Substitutions in a nanobody against a Pseudovibrio DUF1905 protein

The starting design was a 115-residue nanobody, modelled with its three CDR loops and part of its framework against a DUF1905 domain-containing protein from Pseudovibrio. Every structure and outcome here came from a computed prediction, and none was confirmed by experiment.

Target sequence, possibly one domain of the protein: MLDESFSFKASIWLTRNSQAAWHFISVPQDYADQIKFMTGSLSNGWGSVPVMVTIGKSCWQTSIFPDKRSGSYILPVKASIRKAEKLGEGDEAVVKMSLQLNV

Starting nanobody: QVQLQESGGGLVQPGGSLRLSCAASGSAVGGLIVGWYRQPPGKQREWVATILIDGETGYADSVKGRFAISRDNAKNTVYLQMNDLKPEDTAVYYCNAWSPDGESWGQGTQVTVSS

Predicted starting complex, target first:
Amino acid sequence: MLDESFSFKASIWLTRNSQAAWHFISVPQDYADQIKFMTGSLSNGWGSVPVMVTIGKSCWQTSIFPDKRSGSYILPVKASIRKAEKLGEGDEAVVKMSLQLNV
Amino acid sequence: QVQLQESGGGLVQPGGSLRLSCAASGSAVGGLIVGWYRQPPGKQREWVATILIDGETGYADSVKGRFAISRDNAKNTVYLQMNDLKPEDTAVYYCNAWSPDGESWGQGTQVTVSS
């Protein structure tokens, strides 16, 4: 059985278009490879993966999304979390992430 | 809050086509990550297709080459073009959108593929 829980440090980066600004953390490639293996039968490819995330004192449910450019996943960090944890673009966060695979 | 309204489901024969629509309100669709999911009878909901904010698309293996997701920013709508439909494509199809503030789901539209 592969580990469903992952801990890592990563920096917040920003992407924007004319419609929205998103703050993301990239999942390290080693963990992304494990996630792809564990979810292959559930998503059949590059679908989103539901996760529970802890950063600092905040714990919330979200999804990670495939990023074909890097071959990894990206984790959105919504505004309420960034405010609570005083995080912005370029800041490093310690992320604990658990896959929510309920089948 | 983003609100989603699906349409375009119905009854179709094998080999036929349907186009599903997901009309968004409350946010511009070009700033959303939008996906289609489906729930076949008696089964769990499964991912079908996604379009990212940069326009990159992804598909489940079971629909690759037959289904196409697209976005029309002027109509604030995401489409799922479904071609060469098969009985196993029978399901309730749901639109899902992520904004920077969270996730929204539509109510679903029934697609039935039967001879």
């Amino acid at each position: 059985m592969l580990d469903e829980s992952f801990s890592f440090k990563a920096s917040i980066w920003l992407t924007r278009n004319s419609q929205a600004a998103w703050h993301f953390i990239s999942v390290p490639q080693d963990y992304a490879d494990q996630i792809k293996f564990m979810t292959g039968s559930l998503s059949n490819g590059w679908g989103s993966v539901p996760v529970m995330v802890t950063i600092g004192k905040s714990c919330w449910q979200t999804s990670i999304f495939p990023d074909k450019r890097s071959g990894s996943y990206i984790l959105p960090v919504k505004a309420s979390i960034r405010k609570a944890e005083k995080l912005g673009e370029g800041d490093e966060a310690v992320v604990k992430m658990s896959l929510q695979l309920n089948v | 809050q983003v609100q989603l309204q699906e349409s375009g489901g119905g009854l179709v024969q094998p080999g036929g086509s349907l186009r599903l629509s997901c009309a968004a309100s409350g946010s511009a669709v070009g700033g959303l990550i939008v996906g289609w999911y489906r729930q076949p009878p008696g089964k769990q909901r499964e991912w079908v297709a996604t379009i990212l904010i940069d326009g990159e698309t992804g598909y489940a293996d079971s629909v690759k080459g037959r289904f196409a997701i697209s976005r029309d920013n002027a109509k604030n709508t995401v489409y799922l073009q479904m071609n060469d439909l098969k009985p196993e494509d029978t399901a309730v199809y749901y639109c899902n959108a992520w904004s920077p503030d969270g996730e929204s789901w539509g109510q679903g539209t029934q697609v039935t593929v039967s001879s």

Numbering runs sequentially along each chain and follows no antibody scheme. The nanobody's Ile33 (CDR1), Ile53 (CDR2) and Pro100 (CDR3) gathered around Trp22, on a target strand. Ile33 also met target Phe65, as did the nanobody's Trp98, which extended over target Thr62 and Ser63. In CDR1, Ala28 lay against target Gln19, while Gly30 and Gly31 made backbone hydrogen bonds to target Asn17 and Trp22, respectively. Glu56 of CDR2 rested on target Lys68, near the like charge of Asp67. Framework residues Trp47 and Asp61 covered the target loop from Asn44 to Gly47.

Each round made substitutions in the nanobody and was compared with the parent sequence, the best design up to that point.

What Gly31Ser, Ile33Val and Leu52Ile produced in round 1 was weaker predicted binding. The model could not place this variant reliably, so its contacts are unknown. Valine may have been too short to fill Ile33's place against target Trp22 and Phe65, but the serine could also have disturbed CDR1. Leu52 had only grazed target Pro66.

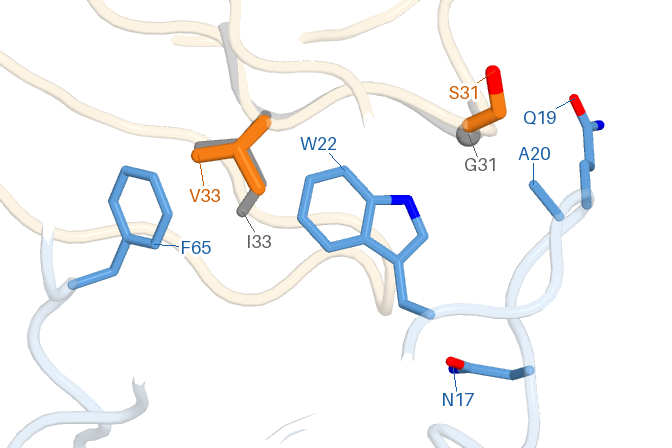
Gly31Ser and Ile33Val near target Asn17, Trp22 and Phe65, with old side chains gray, new ones orange and target residues blue. Here and below, any dashes link polar atoms that lie close in one sampled model; a bond that most other predictions lack is treated as absent in the text.

In round 2, Ile53Thr with Trp98His was predicted to be unfavorable for binding, and the pose became uncertain. Both put smaller, more polar side chains against the target's aromatic patch, at Trp22 and Phe65 respectively, but their effects could not be separated.

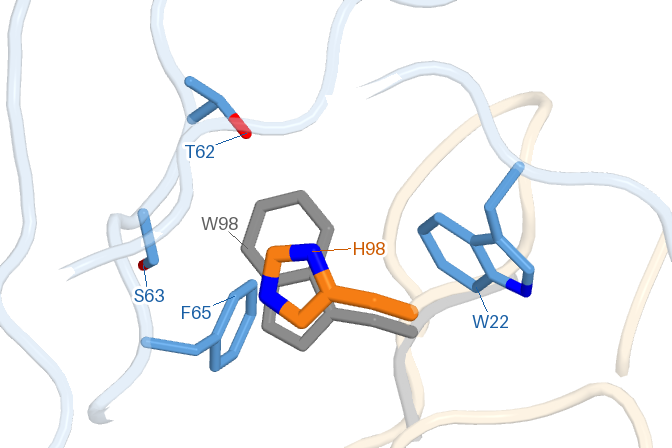
Trp98His beside target Trp22, Thr62, Ser63 and Phe65.

Introducing Gly31Met and Asp101Glu in round 3 decreased the predicted affinity and left no dependable pose. Asp101 of CDR3 had merely brushed target Lys78, and glutamate kept its charge. Suspicion therefore fell more on methionine, which added bulk where the nanobody's backbone bonded to target Trp22.

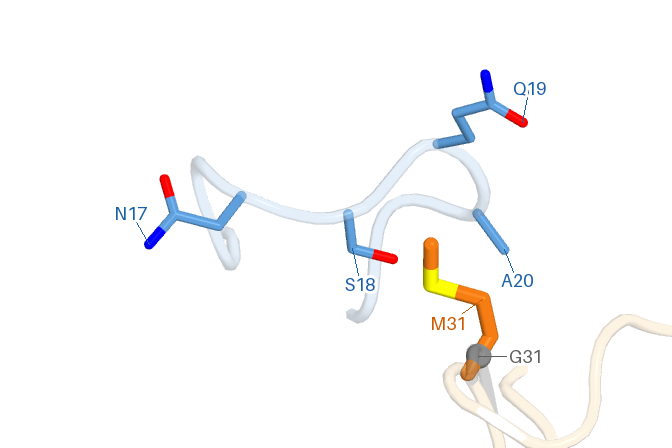
Gly31Met beside target Asn17, Ser18, Gln19 and Ala20.

The predicted affinity conferred by Ile33Phe and Ile53Gly in round 4 trailed that of the parent sequence. Both isoleucines had leaned on target Trp22; one became a larger ring and the other lost its side chain. Crowding or a cavity was plausible, but the model settled on no arrangement that could show either.

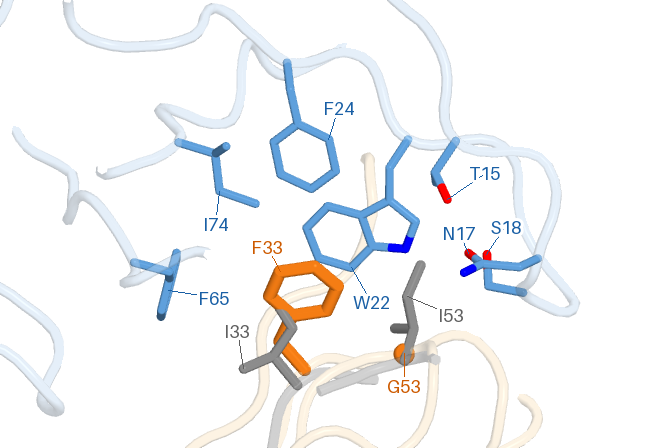
Ile33Phe and Ile53Gly near target Trp22, Phe24 and Phe65.

Following Gly31Leu and Ile53His in round 5, the complex was predicted to be far less stable, and its geometry was unresolved. Leucine may have crowded the backbone bond to target Trp22, while histidine replaced a nonpolar contact on that same residue with a polar ring.

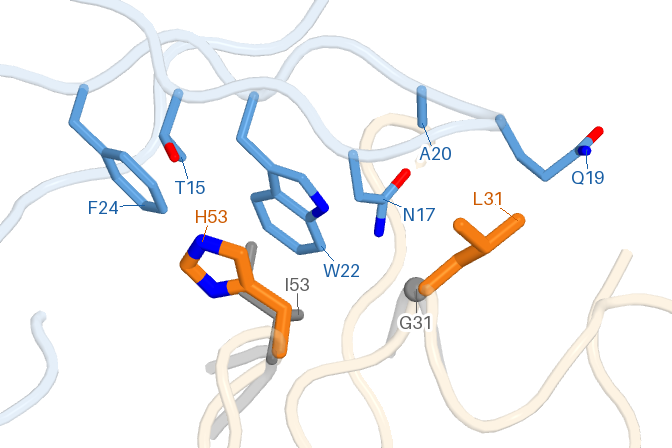
Gly31Leu and Ile53His near target Asn17, Gln19 and Trp22.

What Tyr59Asn and Ser99Val produced in round 6 was essentially unaltered predicted binding. Position 59 in CDR2 lost a faint contact with target Asn44, and valine in CDR3 skimmed target Trp22 just as serine had. Both positions appeared peripheral, and the parent sequence was retained.

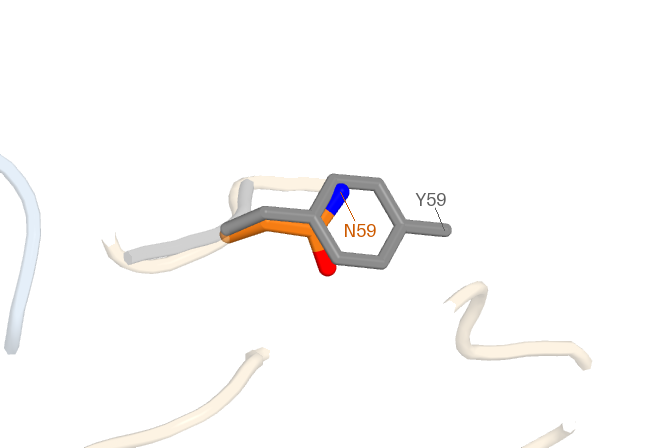
Tyr59Asn, with no target residue close enough to be drawn.

Round 7 combined Gly31Ala, Pro100Thr and Asp101Arg, which the model judged unfavorable and could not position with confidence. Threonine removed the rigid proline ring from target Trp22, and arginine brought a positive charge near target Lys78. The set also included another replacement of Gly31, though this one added only a methyl group.

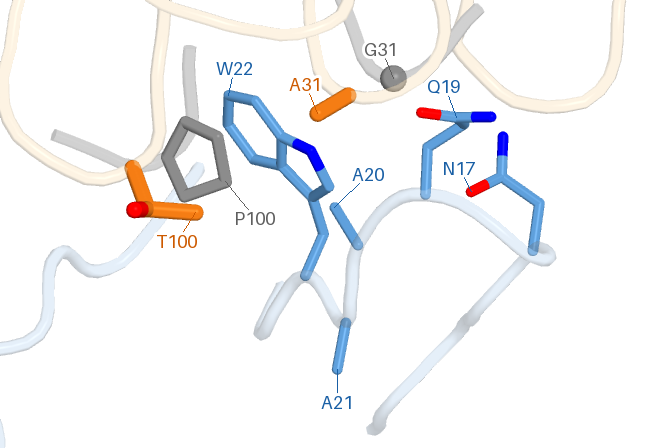
Pro100Thr and Gly31Ala near target Asn17, Ala20 and Trp22.

Introducing Ile53Arg and Trp98Phe in round 8 sharply decreased the predicted affinity. Arginine put a long, charged side chain where isoleucine had covered target Trp22, and phenylalanine offered a smaller ring to target Thr62, Ser63 and Phe65. The charge seemed the harsher change, but no trustworthy pose emerged to support that reading.

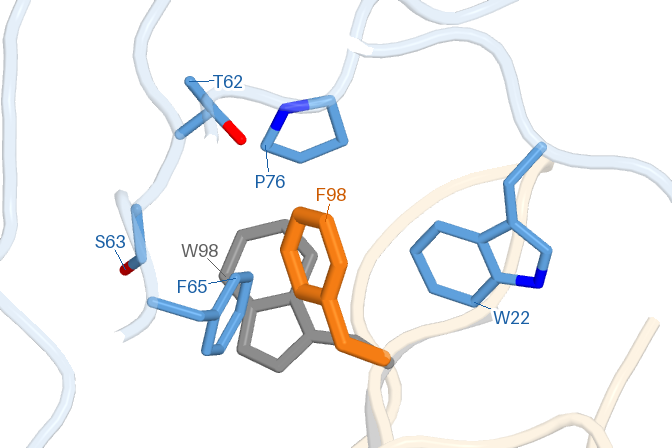
Trp98Phe among target Trp22, Thr62, Ser63 and Phe65.

The predicted affinity conferred by Ala28Leu and Pro100Phe in round 9 fell far below that of the parent sequence. Each enlarged a compact residue already touching the target, at Gln19 and Trp22 respectively. Steric crowding was a reasonable inference, although the variant's placement was uncertain.

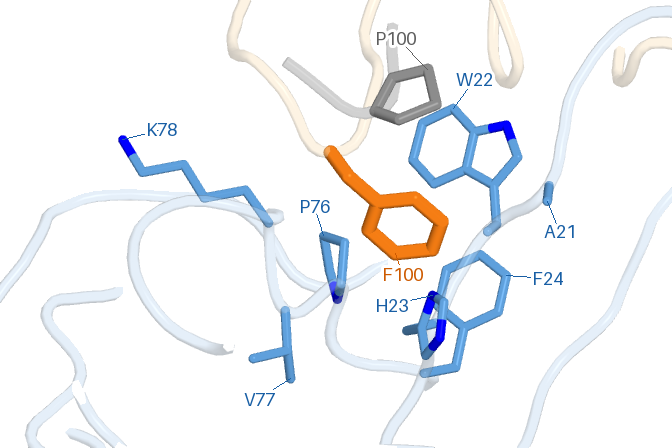
Pro100Phe, laid onto the earlier design's pose, near target Trp22, Pro76 and Lys78.

Following Thr57Tyr and Tyr59His in round 10, the modelled complex was about equally stable. Position 57 in CDR2 went from a light touch on target Lys68 to a backbone hydrogen bond with it, while position 59 again lost touch with target Asn44. The new bond brought no evident net benefit, and neither substitution was kept.

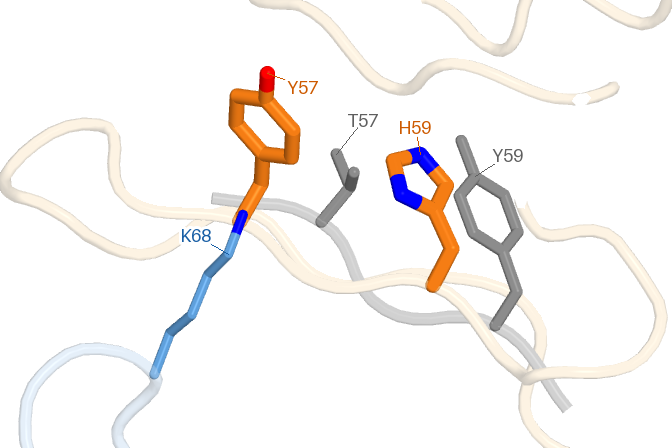
Thr57Tyr and Tyr59His with target Lys68.

What Gly31Val and Glu56Ala produced in round 11 was much weaker predicted binding, without a credible pose. Alanine removed the charge near target Asp67 but also most of the side chain that had lain against Lys68. Branched valine may have suited the close approach of CDR1 to target Trp22 poorly. Every variant lacking Gly31 had now fallen behind, though always with other substitutions present.

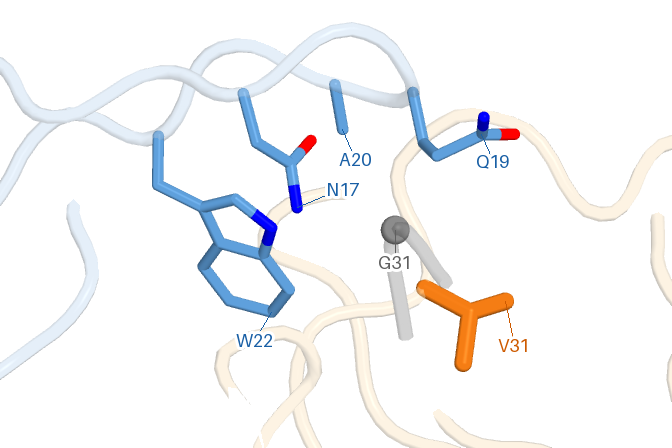
Gly31Val, laid onto the earlier design's pose, near target Asn17, Gln19 and Trp22.

In round 12, Glu56Gln with Asp101Tyr had no appreciable effect on predicted binding. Neutral glutamine replaced the like-charge pairing with hydrogen bonds to target Asp67 and the Lys68 backbone, and tyrosine settled against Ala79 in a target helix. These attractive contacts did not explain the flat result. The starting design remained the parent sequence.

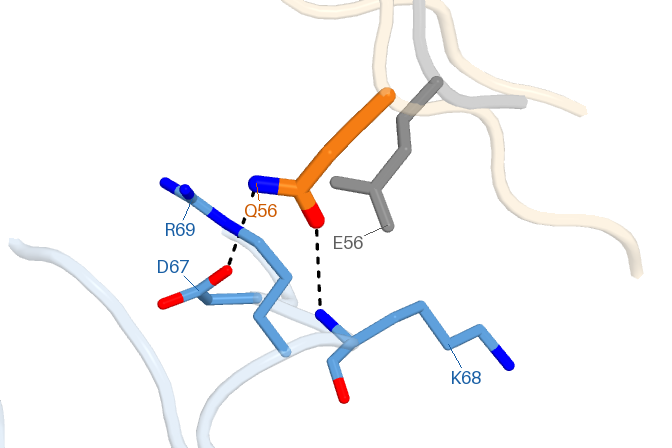
Glu56Gln beside target Asp67, Lys68 and Arg69.

Introducing Gly58Asn and Trp98His in round 13 increased the predicted affinity, and both were carried forward. Asparagine reached target Pro66 from a CDR2 position that had made no lasting contact. Histidine stayed on target Phe65 but gave up Thr62 and Ser63. Elsewhere, the nanobody's Ile33 gained target Phe24, and its Glu56 bonded to the Lys68 backbone. Trp98His had also featured in round 2, so its value seemed to depend on its partner, or else asparagine supplied the gain.

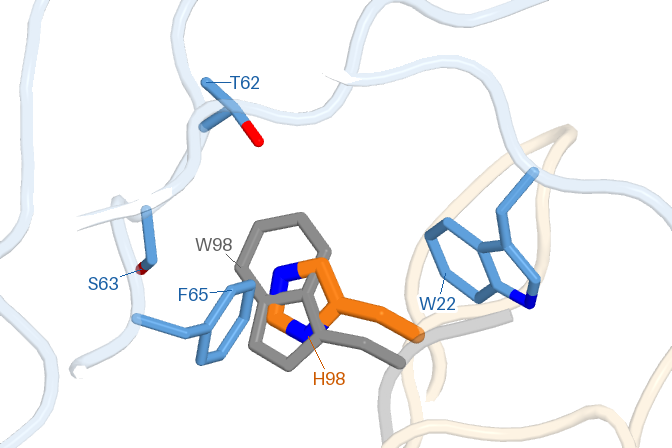
Trp98His with target Trp22, Thr62, Ser63 and Phe65.

The predicted affinity conferred by Ile33Phe, Glu56Tyr and Thr57Gln in round 14 trailed that of the new parent sequence. Phenylalanine met the same target residues as isoleucine: Trp22, Phe24 and Phe65. Tyrosine still lay on target Lys68, but positions 56 and 57 both lost their hydrogen bonds to it. The nanobody also lost a salt bridge from Asp54 to target Arg69 and a backbone bond from Asp61 to target Asn44. These losses may have outweighed new contacts from its Trp47 to target Gly45 and its His98 to target Ser63.

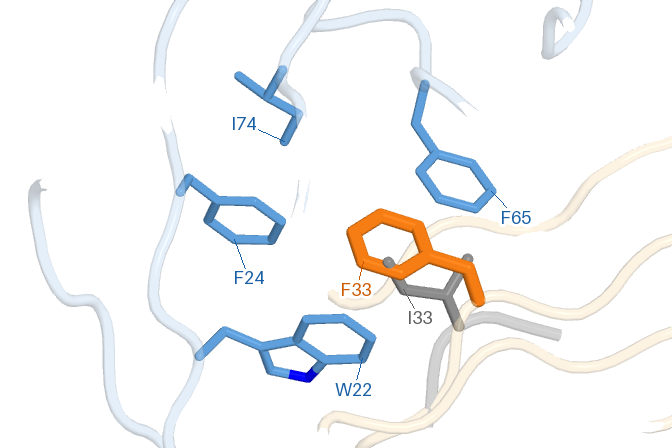
Ile33Phe among target Trp22, Phe24, Phe65 and Ile74.

Following Leu32Pro, Ile53Leu and Asn58Phe in round 15, the complex was predicted to be far less stable and had no well-defined pose. Leu32 had hardly reached target Trp22, but proline could have distorted the backbone next to the nanobody's Gly31. Leucine also reshaped position 53's contact with Trp22, and phenylalanine added considerable bulk at target Pro66.

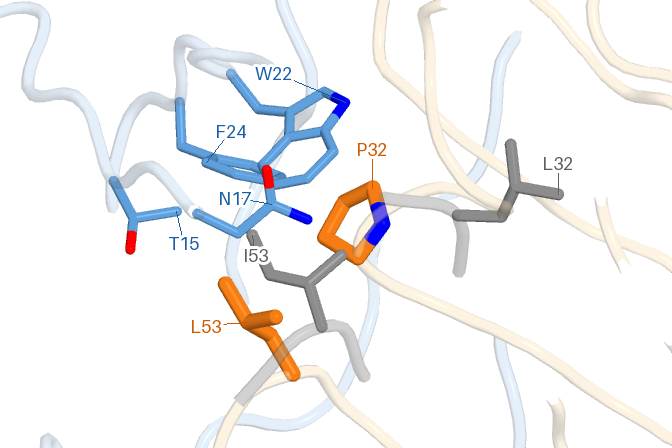
Ile53Leu and Leu32Pro near target Thr15, Asn17, Trp22 and Phe24.

What Asp54Asn and Asp101Glu produced in round 16 was tighter predicted binding, and both entered the parent sequence. Position 54 in CDR2 gave up its salt bridge to target Arg69 with no steady replacement. Glutamate only grazed target Lys78, where aspartate had grazed both Lys78 and Ala79. The contacts did not account for the gain, but the salt bridge was evidently dispensable.

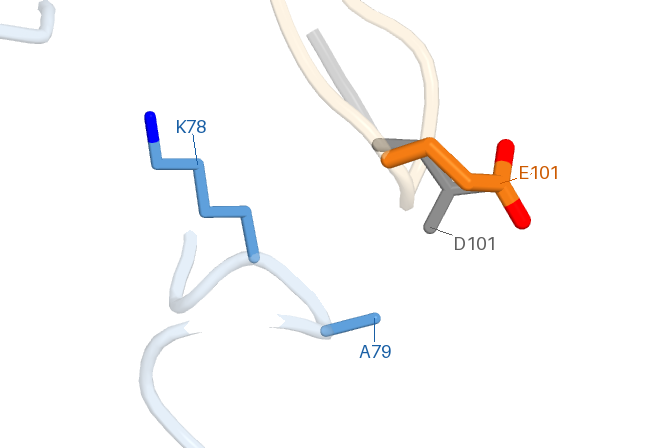
Asp101Glu beside target Lys78 and Ala79.

Round 17 combined Ala28Ser, Asn58Val and Glu101Trp, which were predicted to be favorable and were all kept. Serine preserved the contact with target Gln19 and added a hydrogen bond to it. Asn58 had by then shifted onto target Lys68, whereas valine sat on Pro66, a natural nonpolar partner. Tryptophan only brushed target Lys78 and Ala79. The nanobody's Ser62 gained a backbone hydrogen bond to target Asn44, and its Glu56 no longer lay close to target Asp67. No one substitution could be credited.

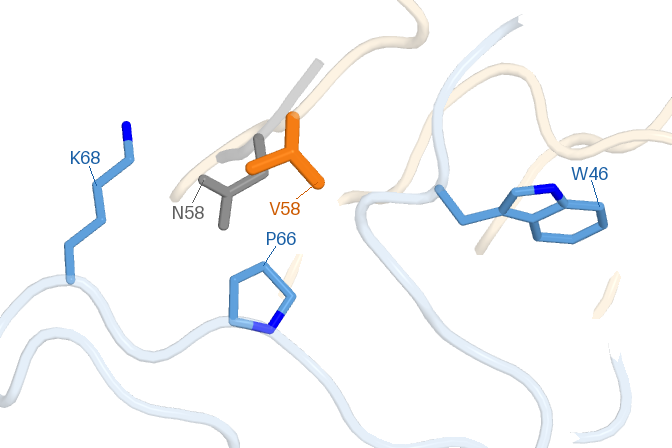
Asn58Val near target Trp46, Pro66 and Lys68.

Introducing Ile53Thr and Val58Asn in round 18 left the predicted affinity about unchanged, and neither was adopted. Threonine, branched like isoleucine, held the contact with target Trp22, while asparagine made only slight contact with Pro66. The nanobody's Glu56 bonded to the target Lys68 backbone, and its Ser62 lost the backbone bond to target Asn44. Ile53Thr thus appeared tolerable in this setting, despite round 2.

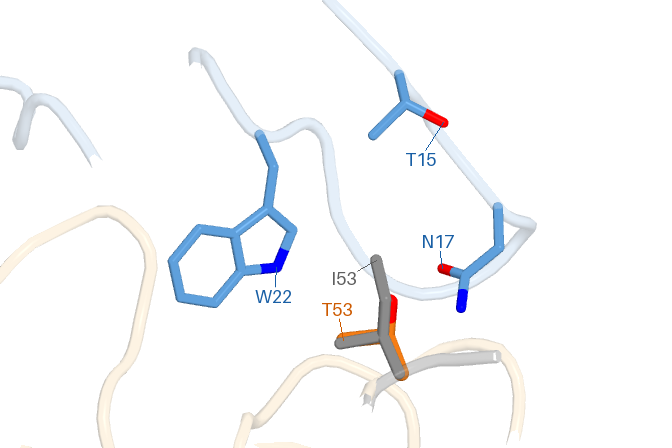
Ile53Thr beside target Thr15, Asn17 and Trp22.

The best design was the one from round 17, which differed from the start by Ala28Ser, Asp54Asn, Gly58Val, Trp98His and Asp101Trp. Its predicted binding was far better than the starting design's, and its interface was modelled with confidence.

Final nanobody: QVQLQESGGGLVQPGGSLRLSCAASGSSVGGLIVGWYRQPPGKQREWVATILINGETVYADSVKGRFAISRDNAKNTVYLQMNDLKPEDTAVYYCNAHSPWGESWGQGTQVTVSS

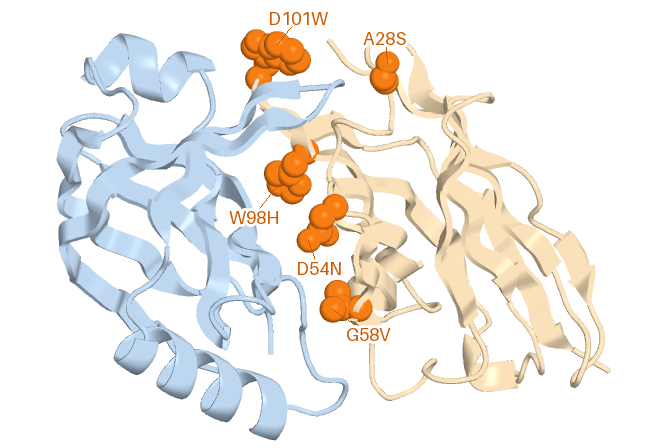
The final complex, with the target pale blue, the nanobody pale orange and side chains that differ from the start as orange spheres.

The predictions favored a close fit around the target's Trp22, Phe24 and Phe65, supplied by nanobody Ile33, Leu52, His98, Pro100 and a compact branched residue, isoleucine or possibly threonine, at 53. In CDR1 they favored Gly30 and Gly31 for backbone bonds to target Asn17 and Trp22, with a small residue such as serine at 28 facing Gln19. A modest side chain at 58, valine or asparagine, suited the area around target Pro66, with Glu56 alongside Lys68. The nanobody's Trp47, Thr50 and Ser62 completed the interface along the target loop from Asn44 to Ser48.

Positions 59, 99 and 101 appeared permissive, and position 54 needed no charge. Weaker predicted binding accompanied every replacement of Gly31, Ile33 or Pro100, as well as proline at 32, phenylalanine at 58, and glycine, histidine, arginine or leucine at 53. Because all were tested in combination, the predictions argue against them without convicting any one alone.